The starting design was an antibody Fv, made of heavy-chain (HC) and light-chain (LC) variable domains, set against a largely helical carrier domain-containing protein from Bacillota. All structures and effects on binding were computed, not measured, and may be mistaken.

Target: MQEIKEIKNEIRSYMKENFLFGYKDDELLDDTSFLEIGVLDSTGIMELVAFLEREFKISVLDEEIIQENLDSIDLISDYLLKKLA

Starting design: VH: EVQLVESGGDLVKPGGSLKLSCAASGFTFSKYAMSWVRQTPDKRLEWVATITGIRGKTYYPDTVKGRFTISRDNAKNTLYLQMSSLKSEDTAMYYCTRGLDDIWPFKNPMEYWGQGTSVTVSS VL: NIMMTQSPSSLAVSAGEKVTMNCKSSQSLYSSKTKKNYLAWYQQKPGQSPKLLIYWASTRHSGVPDRFTGSGSGTDFTLTISSVQTEDLAVYYCHQYYDGPNYTFGGGTKLEIK

Structure prediction before any mutation:
């Protein structure tokens, strides 16, 4: 519980610093789809993957670069908990 | 304006080799995962290979794994399929395909298909 | 592999009639995480390559006429042509991309115009 909160905060901070210039904090909910609000493209998703690999010391396989794993703060945090267990 | 043009299909004997090419234009080729899909004489469609754009990872079904190699040359906007140890079951029209978007390399429908190139494996 | 079964294998109708064809998957194509069904429909006219018609079960691809409607969820999907035109003569394929890159296709439904 506390670990997932910290993970979400790190992801949120990364997204704000790299993709969300000018966005209000309340516009990015934990379940907000990055695809639907248009904050990521193919370059952005690969930058996000590099951040996750570096920050959490994991390897993200290409077959794991899917919407179900990476398209929201909630989905990324669930994915990371599985990779870190 | 998106165009995919396959070439290199031929008649080959069992055990032979063949390299297919697909010339791509009208989009940023290096960003997209690309696939080969074949259509056998009974008109069934079968996925045969995928290569991702940015990291170039390759994927194959068991039916062709170890015999087929997908590759790409991003500087030439060209996708390849090297086929070896060919069997009569490999007789098909081979299509080069591109997915719907460049964000998610898998779990996408095939938005664009080339005209196909014909491979016949026969004694 | 996810098996895809299409029915009927062929049918013939008069121009202007409504056509319904079915696609069934051996397991659900629905993701509760994305709330999408990972199913596409393709049209292949004689002598041509396949063309994307419908994706995510019900979304029409750009340029596809409104007479083409995809529906269904889970394991059972339907393509409906509300008023068949002569140019709709084709084989129609369903395609699952739930398990991508391990894509599988249905066997096709051949539509003929009487």
């Amino acid at each position: 519980m506390q670990e997932i909160k910290e993970i979400k905060n790190e992801i949120r901070s990364y997204m704000k610093e790299n993709f969300l210039f000018g966005y209000k904090d309340d516009e990015l909910l934990d379940d907000t789809s990055f695809l639907e609000i248009g904050v990521l493209d193919s370059t952005g998703i690969m930058e996000l993957v590099a951040f996750l690999e570096r920050e959490f010391k994991i390897s993200v396989l290409d077959e794991e670069i899917i919407q179900e794993n990476l398209d929201s703060i909630d989905l990324i945090s669930d994915y990371l908990l599985k990779k870190l267990a | 304006e998106v165009q995919l043009v396959e070439s290199g299909g031929d008649l080959v004997k069992p055990g032979g080799s063949l390299k297919l090419s697909c010339a791509a234009s009208g989009f940023t080729f290096s960003k997209y995962a690309m696939s080969w899909v074949r259509q056998t004489p009974d008109k069934r469609l079968e996925w045969v290979a995928t290569i991702t754009g940015i990291r170039g990872k390759t994927y194959y079904p068991d039916t062709v794994k170890g015999r087929f190699t997908i590759s790409r040359d991003n500087a030439k906007n060209t996708l390849y399929l090297q086929m070896s140890s060919l069997k009569s079951e490999d007789t098909a029209m081979y299509y080069c395909t591109r997915g719907l978007d460049d964000i998610w390399p898998f779990k996408n429908p095939m938005e664009y298909w080339g005209q196909g190139t014909s491979v016949t494996v026969s004694s | 592999n996810i098996m895809m079964t299409q029915s009927p294998s062929s049918l013939a109708v008069s121009a202007g009639e409504k056509v319904t064809m079915n696609c069934k998957s051996s397991q659900s194509l629905y993701s509760s995480k994305t709330k999408k069904n990972y199913l596409a429909w393709y049209q292949q006219k004689p002598g041509q390559s396949p063309k994307l018609l419908i994706y995510w079960a019900s979304t029409r691809h750009s340029g596809v006429p409104d007479r083409f409607t995809g529906s269904g969820s889970g394991t059972d999907f339907t393509l409906t042509i509300s008023s068949v035109q002569t140019e709709d003569l084709a084989v129609y394929y369903c395609h699952q991309y739930y398990d991508g890159p391990n894509y599988t296709f249905g066997g096709g439904t051949k539509l003929e115009i009487k």

Numbering is sequential along each chain, and residues without an HC or LC label belong to the target. HC CDR-H2 lay against M46 and the acidic E53, D62 and E63. CDR-H3 covered D41, S42 and a partly hydrophobic surface including I45, I65, I66 and L70, while LC CDR-L1 sat around Q67 and E68. This design was the first baseline.

The first variant was HC D102->H + F106->Y. The aspartate had hydrogen-bonded to S42, and the phenylalanine had rested against D62 and E63. The result was a large predicted loss. The complex could not be modelled reliably, so neither change could be singled out.

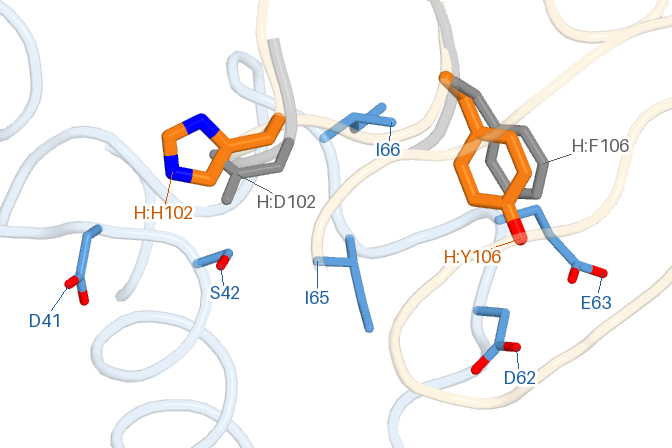
HC D102->H + F106->Y near target S42, D62 and E63, with old side chains in gray, new ones in orange and target residues in blue. Here and below, any dashes link polar atoms that lie close in one sampled model; the discussion ignores those that don't recur across predictions.

HC R55->T + F106->Y replaced the same ring and an arginine that touched M46, formed salt bridges with E53 and D62, and hydrogen-bonded to the V60 backbone. Predicted binding fell sharply, again without a dependable structure. Threonine lacks the charge and reach for those salt bridges, although the tyrosine, shared with the previous variant, may also have contributed.

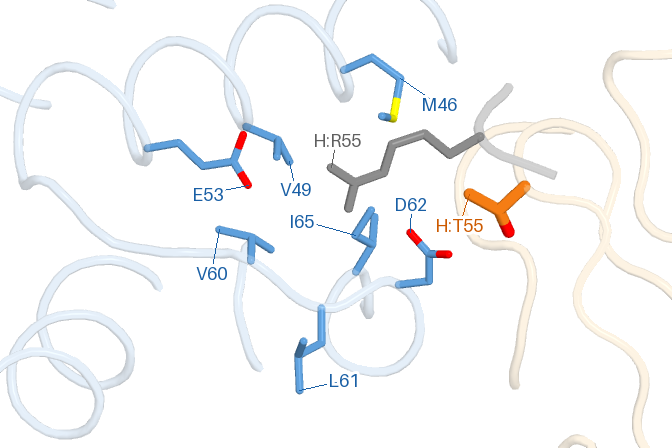
HC R55->T beside target M46, E53, V60 and D62.

In HC I103->L + LC K36->T, the isoleucine had contacted D41 and the lysine had only grazed Q67. A predicted loss followed. The binding pose was uncertain, leaving the cause unresolved.

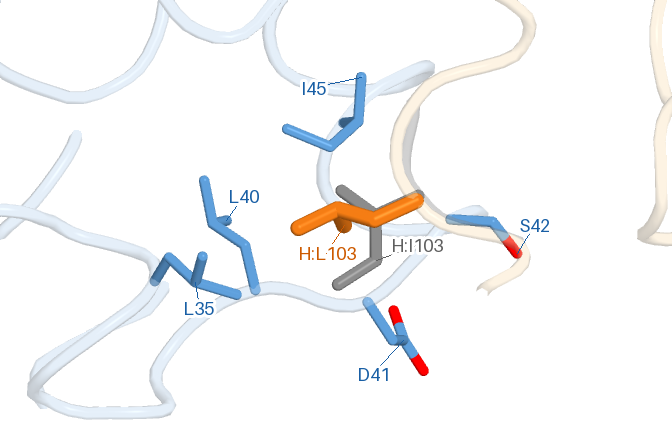
HC I103->L near target D41, S42 and I45.

HC Y59->H exchanged a tyrosine that hydrogen-bonded to E63. Predicted binding was essentially unchanged, and the baseline was kept. Histidine made only marginal contact with E63, suggesting that the hydrogen bond was dispensable here while a ring remained.

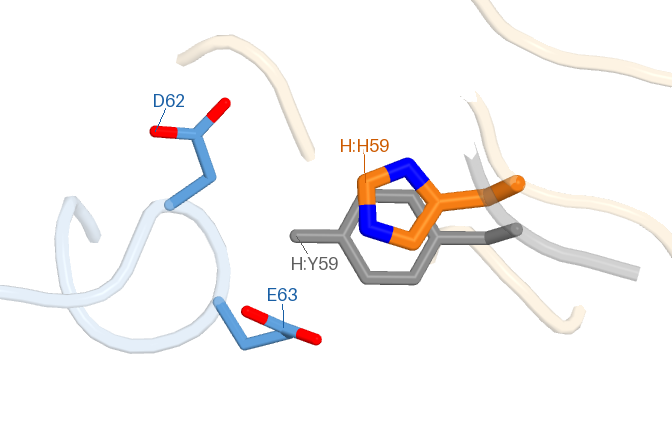
HC Y59->H beside target D62 and E63.

HC P105->L altered a CDR-H3 proline lying against I65. It gave a predicted gain and became the baseline. Leucine touched both D62 and I65 and formed a backbone-to-backbone hydrogen bond with I65. Proline has no amide hydrogen to donate, so freeing the backbone probably helped, along with the wider contact. Meanwhile, LC S31 replaced LC Y38 as a hydrogen-bond partner of E68.

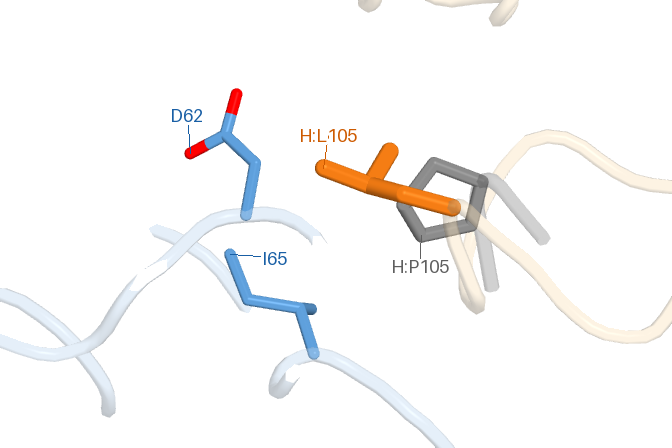
HC P105->L with target D62 and I65.

LC T34->V + P101->L changed a threonine that met Q67 and E68 and a proline with no lasting target contact. The pair brought a further predicted gain and was carried forward. Valine kept the threonine's contacts, leucine stayed off the target, and LC Y38 settled against E68. HC D102 lost its hydrogen bond to S42, and HC F106 left D62. These shifts did not clearly explain the gain.

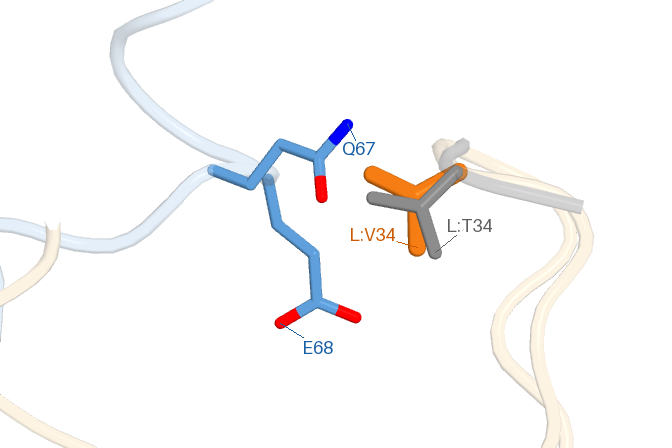
LC T34->V next to target Q67 and E68.

HC Y59->R removed a tyrosine that by now lay against E63 and hydrogen-bonded to both its side chain and its backbone. The predicted loss was large, even though arginine formed a salt bridge with E63. Given the earlier tolerance of histidine, this position may suit a compact ring better than a long, flexible, charged side chain.

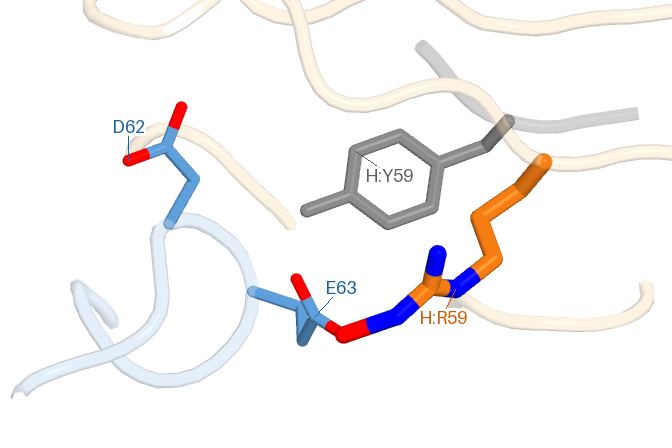
HC Y59->R beside target D62 and E63.

HC L105->V + F106->H changed the leucine on D62 and I65 and the phenylalanine on E63. This variant showed a predicted loss. Valine preserved the leucine's interactions, and histidine touched E63 and I66 and hydrogen-bonded to the E63 backbone. However, HC T52 eased away from D62, HC R55 left M46, and LC K36 lost a hydrogen bond to Q67. The smaller side chains may have supported the surrounding interface less well.

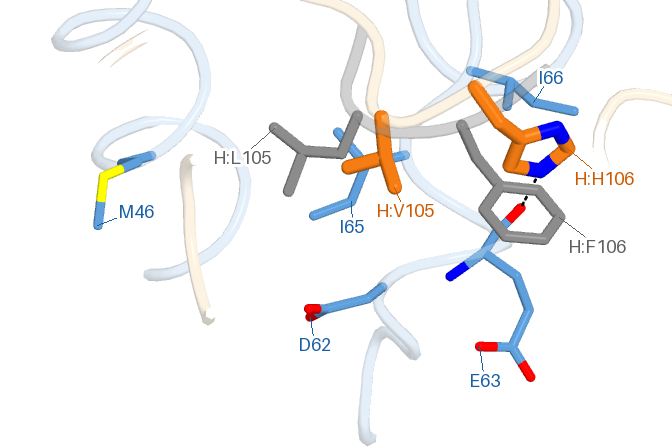
HC L105->V + F106->H among target D62, E63, I65 and I66.

HC F106->L + LC S31->A replaced the ring on E63 and a serine hydrogen-bonded to E68. There was no clear predicted difference, so the baseline stood. Leucine still touched E63 and alanine still touched E68, although the serine's hydrogen bond was gone, as were the HC K31 hydrogen bond to S42 and the LC K33 contact with E68. Neither the ring nor the hydroxyl appeared essential.

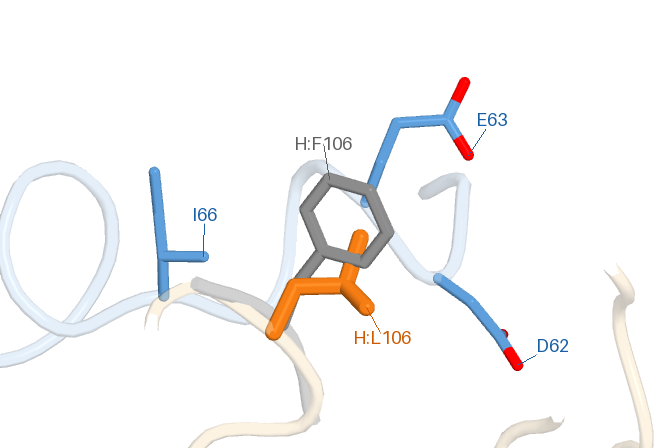
HC F106->L near target D62, E63 and I66.

HC Y59->K + I103->N altered the tyrosine bonded to E63 and the isoleucine, which in this baseline contacted D41 and I45. Together they produced a large predicted loss. Lysine formed a salt bridge with E63, and asparagine added a hydrogen bond to the S42 backbone, but several neighbouring contacts disappeared. The lysine echoed the arginine result, and a polar amide beside I45 may have added to the cost.

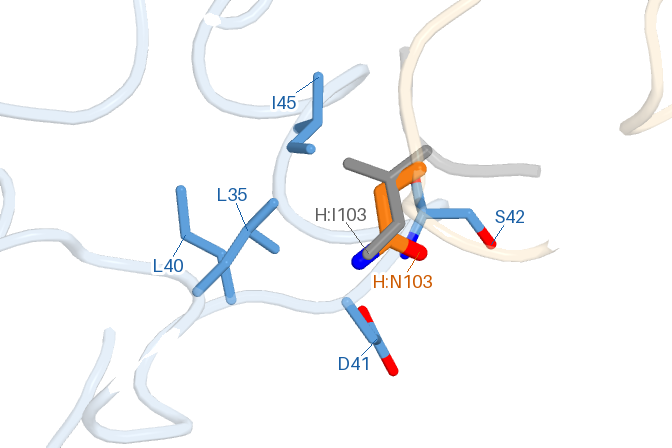
HC I103->N near target D41, S42 and I45.

HC T52->S + R55->N changed a threonine hydrogen-bonded to D62 and the arginine spanning M46, E53, V60 and D62. A large predicted loss resulted. Serine made no sustained contact, and asparagine offered only a hydrogen bond to D62. Losing the salt bridges in this acidic patch was a likely cause, although the arginine was never changed alone.

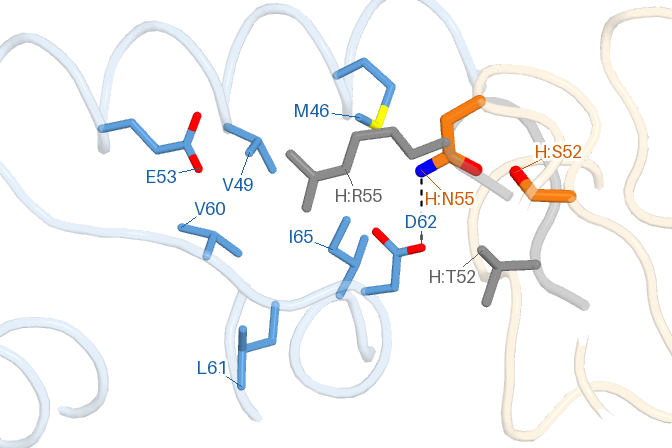
HC T52->S + R55->N facing target M46, E53, V60 and D62.

HC K31->R + K107->Y replaced two lysines, the first hydrogen-bonded to S42 and the second lying along I66 and salt-bridged to E68. Predicted binding dropped steeply, and no trustworthy pose emerged. Tyrosine cannot supply the charge that paired with E68, but an effect of the bulkier arginine could not be excluded.

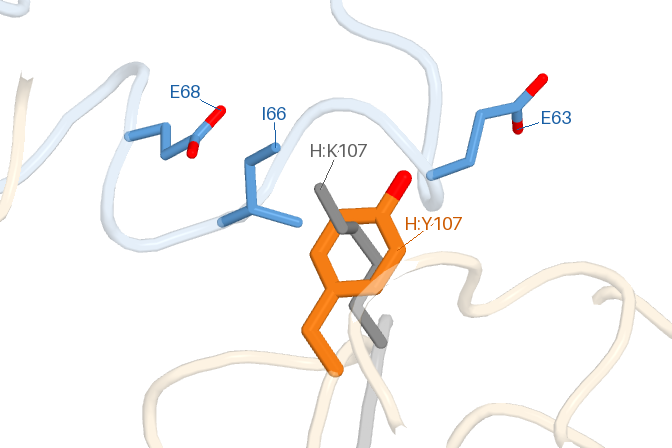
HC K107->Y near target E63, I66 and E68.

HC L105->P + LC Y103->H restored the original proline in place of the leucine on D62 and I65, and changed a tyrosine with no persistent target contact. The outcome was a predicted loss. Histidine also stayed clear of the target, while proline touched only I65 and lacked the backbone hydrogen bond. This agreed with the earlier single change at HC position 105.

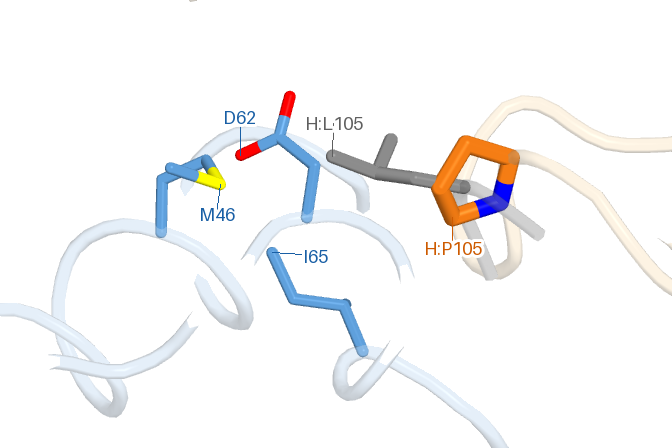
HC L105->P with target M46, D62 and I65.

HC W104->F shrank a side chain that contacted I45, I66, Q67, L70 and D71. It led to a predicted loss. Phenylalanine kept those partners and also reached L35, so the contacts alone gave no explanation. The larger indole may fill this partly hydrophobic site more snugly.

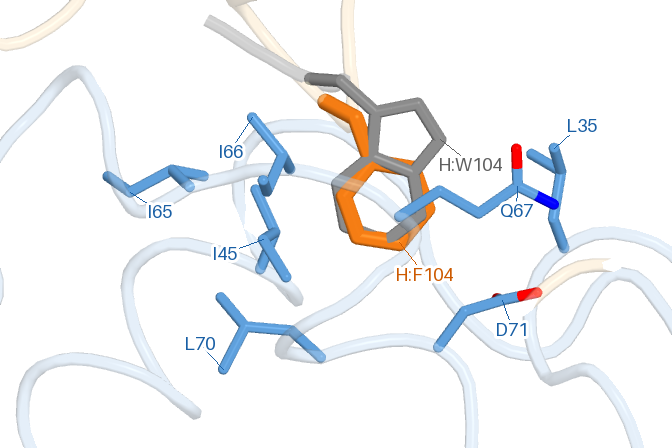
HC W104->F among target L35, I45, I66, Q67, L70 and D71.

HC I103->A + LC V34->L changed the isoleucine on D41 and I45 and the valine on Q67 and E68. Binding was predicted to weaken. Both new residues kept the same partners, but HC K31 lost its hydrogen bond to S42, LC K33 left E68, and LC K36 lost its hydrogen bond to Q67. Alanine may have covered I45 too thinly, or leucine may have crowded CDR-L1.

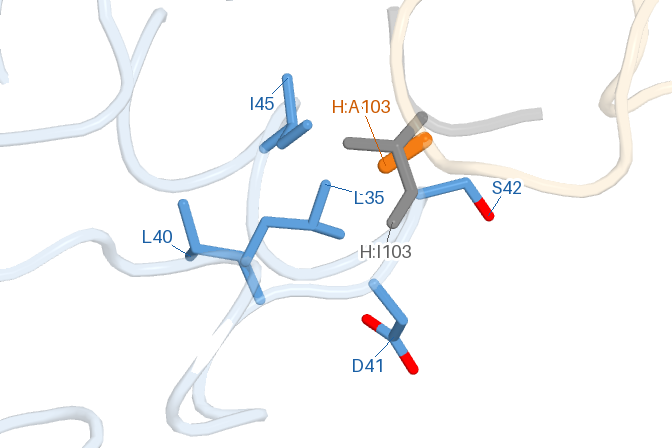
HC I103->A near target D41, S42 and I45.

HC A33->G + G99->D involved residues in CDR-H1 and CDR-H3, neither in steady contact with the target. The variant yielded a predicted gain and became the baseline. The new residues also stayed off the target, and HC K31 lost its hydrogen bond to S42. An indirect effect on loop shape was possible, but the contacts did not account for the result.

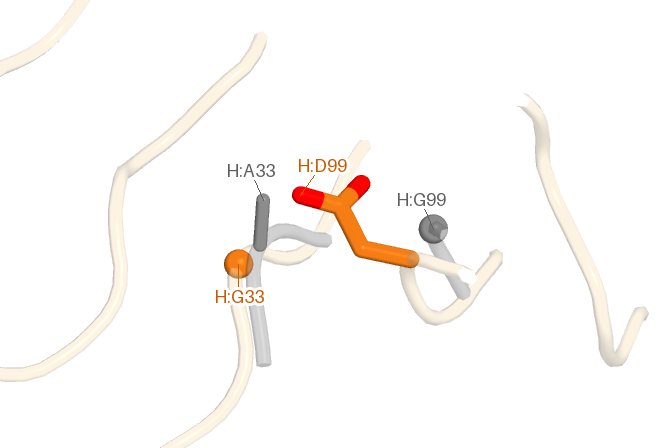
HC A33->G + G99->D, with no target residue close enough to be drawn.

This last baseline was the best design, carrying HC A33->G + G99->D + P105->L and LC T34->V + P101->L. It showed a large predicted gain over the start, with a confidently modelled interface.

Final design: VH: EVQLVESGGDLVKPGGSLKLSCAASGFTFSKYGMSWVRQTPDKRLEWVATITGIRGKTYYPDTVKGRFTISRDNAKNTLYLQMSSLKSEDTAMYYCTRDLDDIWLFKNPMEYWGQGTSVTVSS VL: NIMMTQSPSSLAVSAGEKVTMNCKSSQSLYSSKVKKNYLAWYQQKPGQSPKLLIYWASTRHSGVPDRFTGSGSGTDFTLTISSVQTEDLAVYYCHQYYDGLNYTFGGGTKLEIK

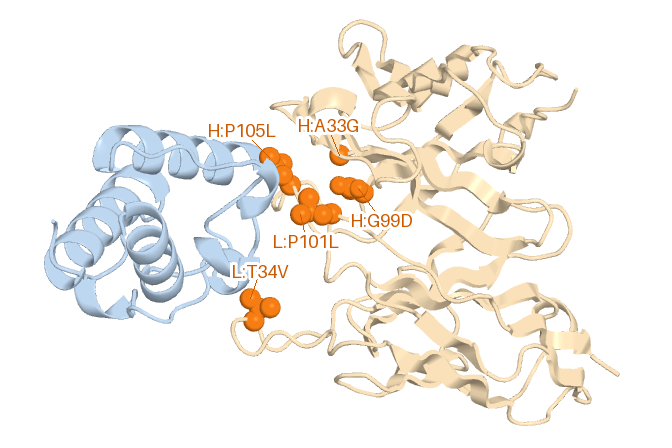
The final complex, with the target in pale blue, the binder in pale orange and side chains that differ from the start as orange spheres.

Overall, the predictions favored a binder that combines hydrophobic coverage with well-placed positive charge. The clearest preferences, each from a single change, were tryptophan over phenylalanine at HC 104, against I45, I66 and L70, and leucine over proline at HC 105, with a backbone free to bond to I65. Paired changes supported keeping HC R55 and T52 at the acidic patch around E53 and D62, HC K107 opposite E68, and HC I103 beside I45. At E63, the models favored tyrosine, or histidine, at HC 59, and accepted phenylalanine or leucine at HC 106. Valine at LC 34 and the off-interface changes were favored only as pairs.

The predictions argued against arginine, and probably lysine, at HC 59, against shorter neutral residues at HC 55, and less certainly against tyrosine at HC 106. A new salt bridge or hydrogen bond to this acidic target did not by itself bring a predicted gain.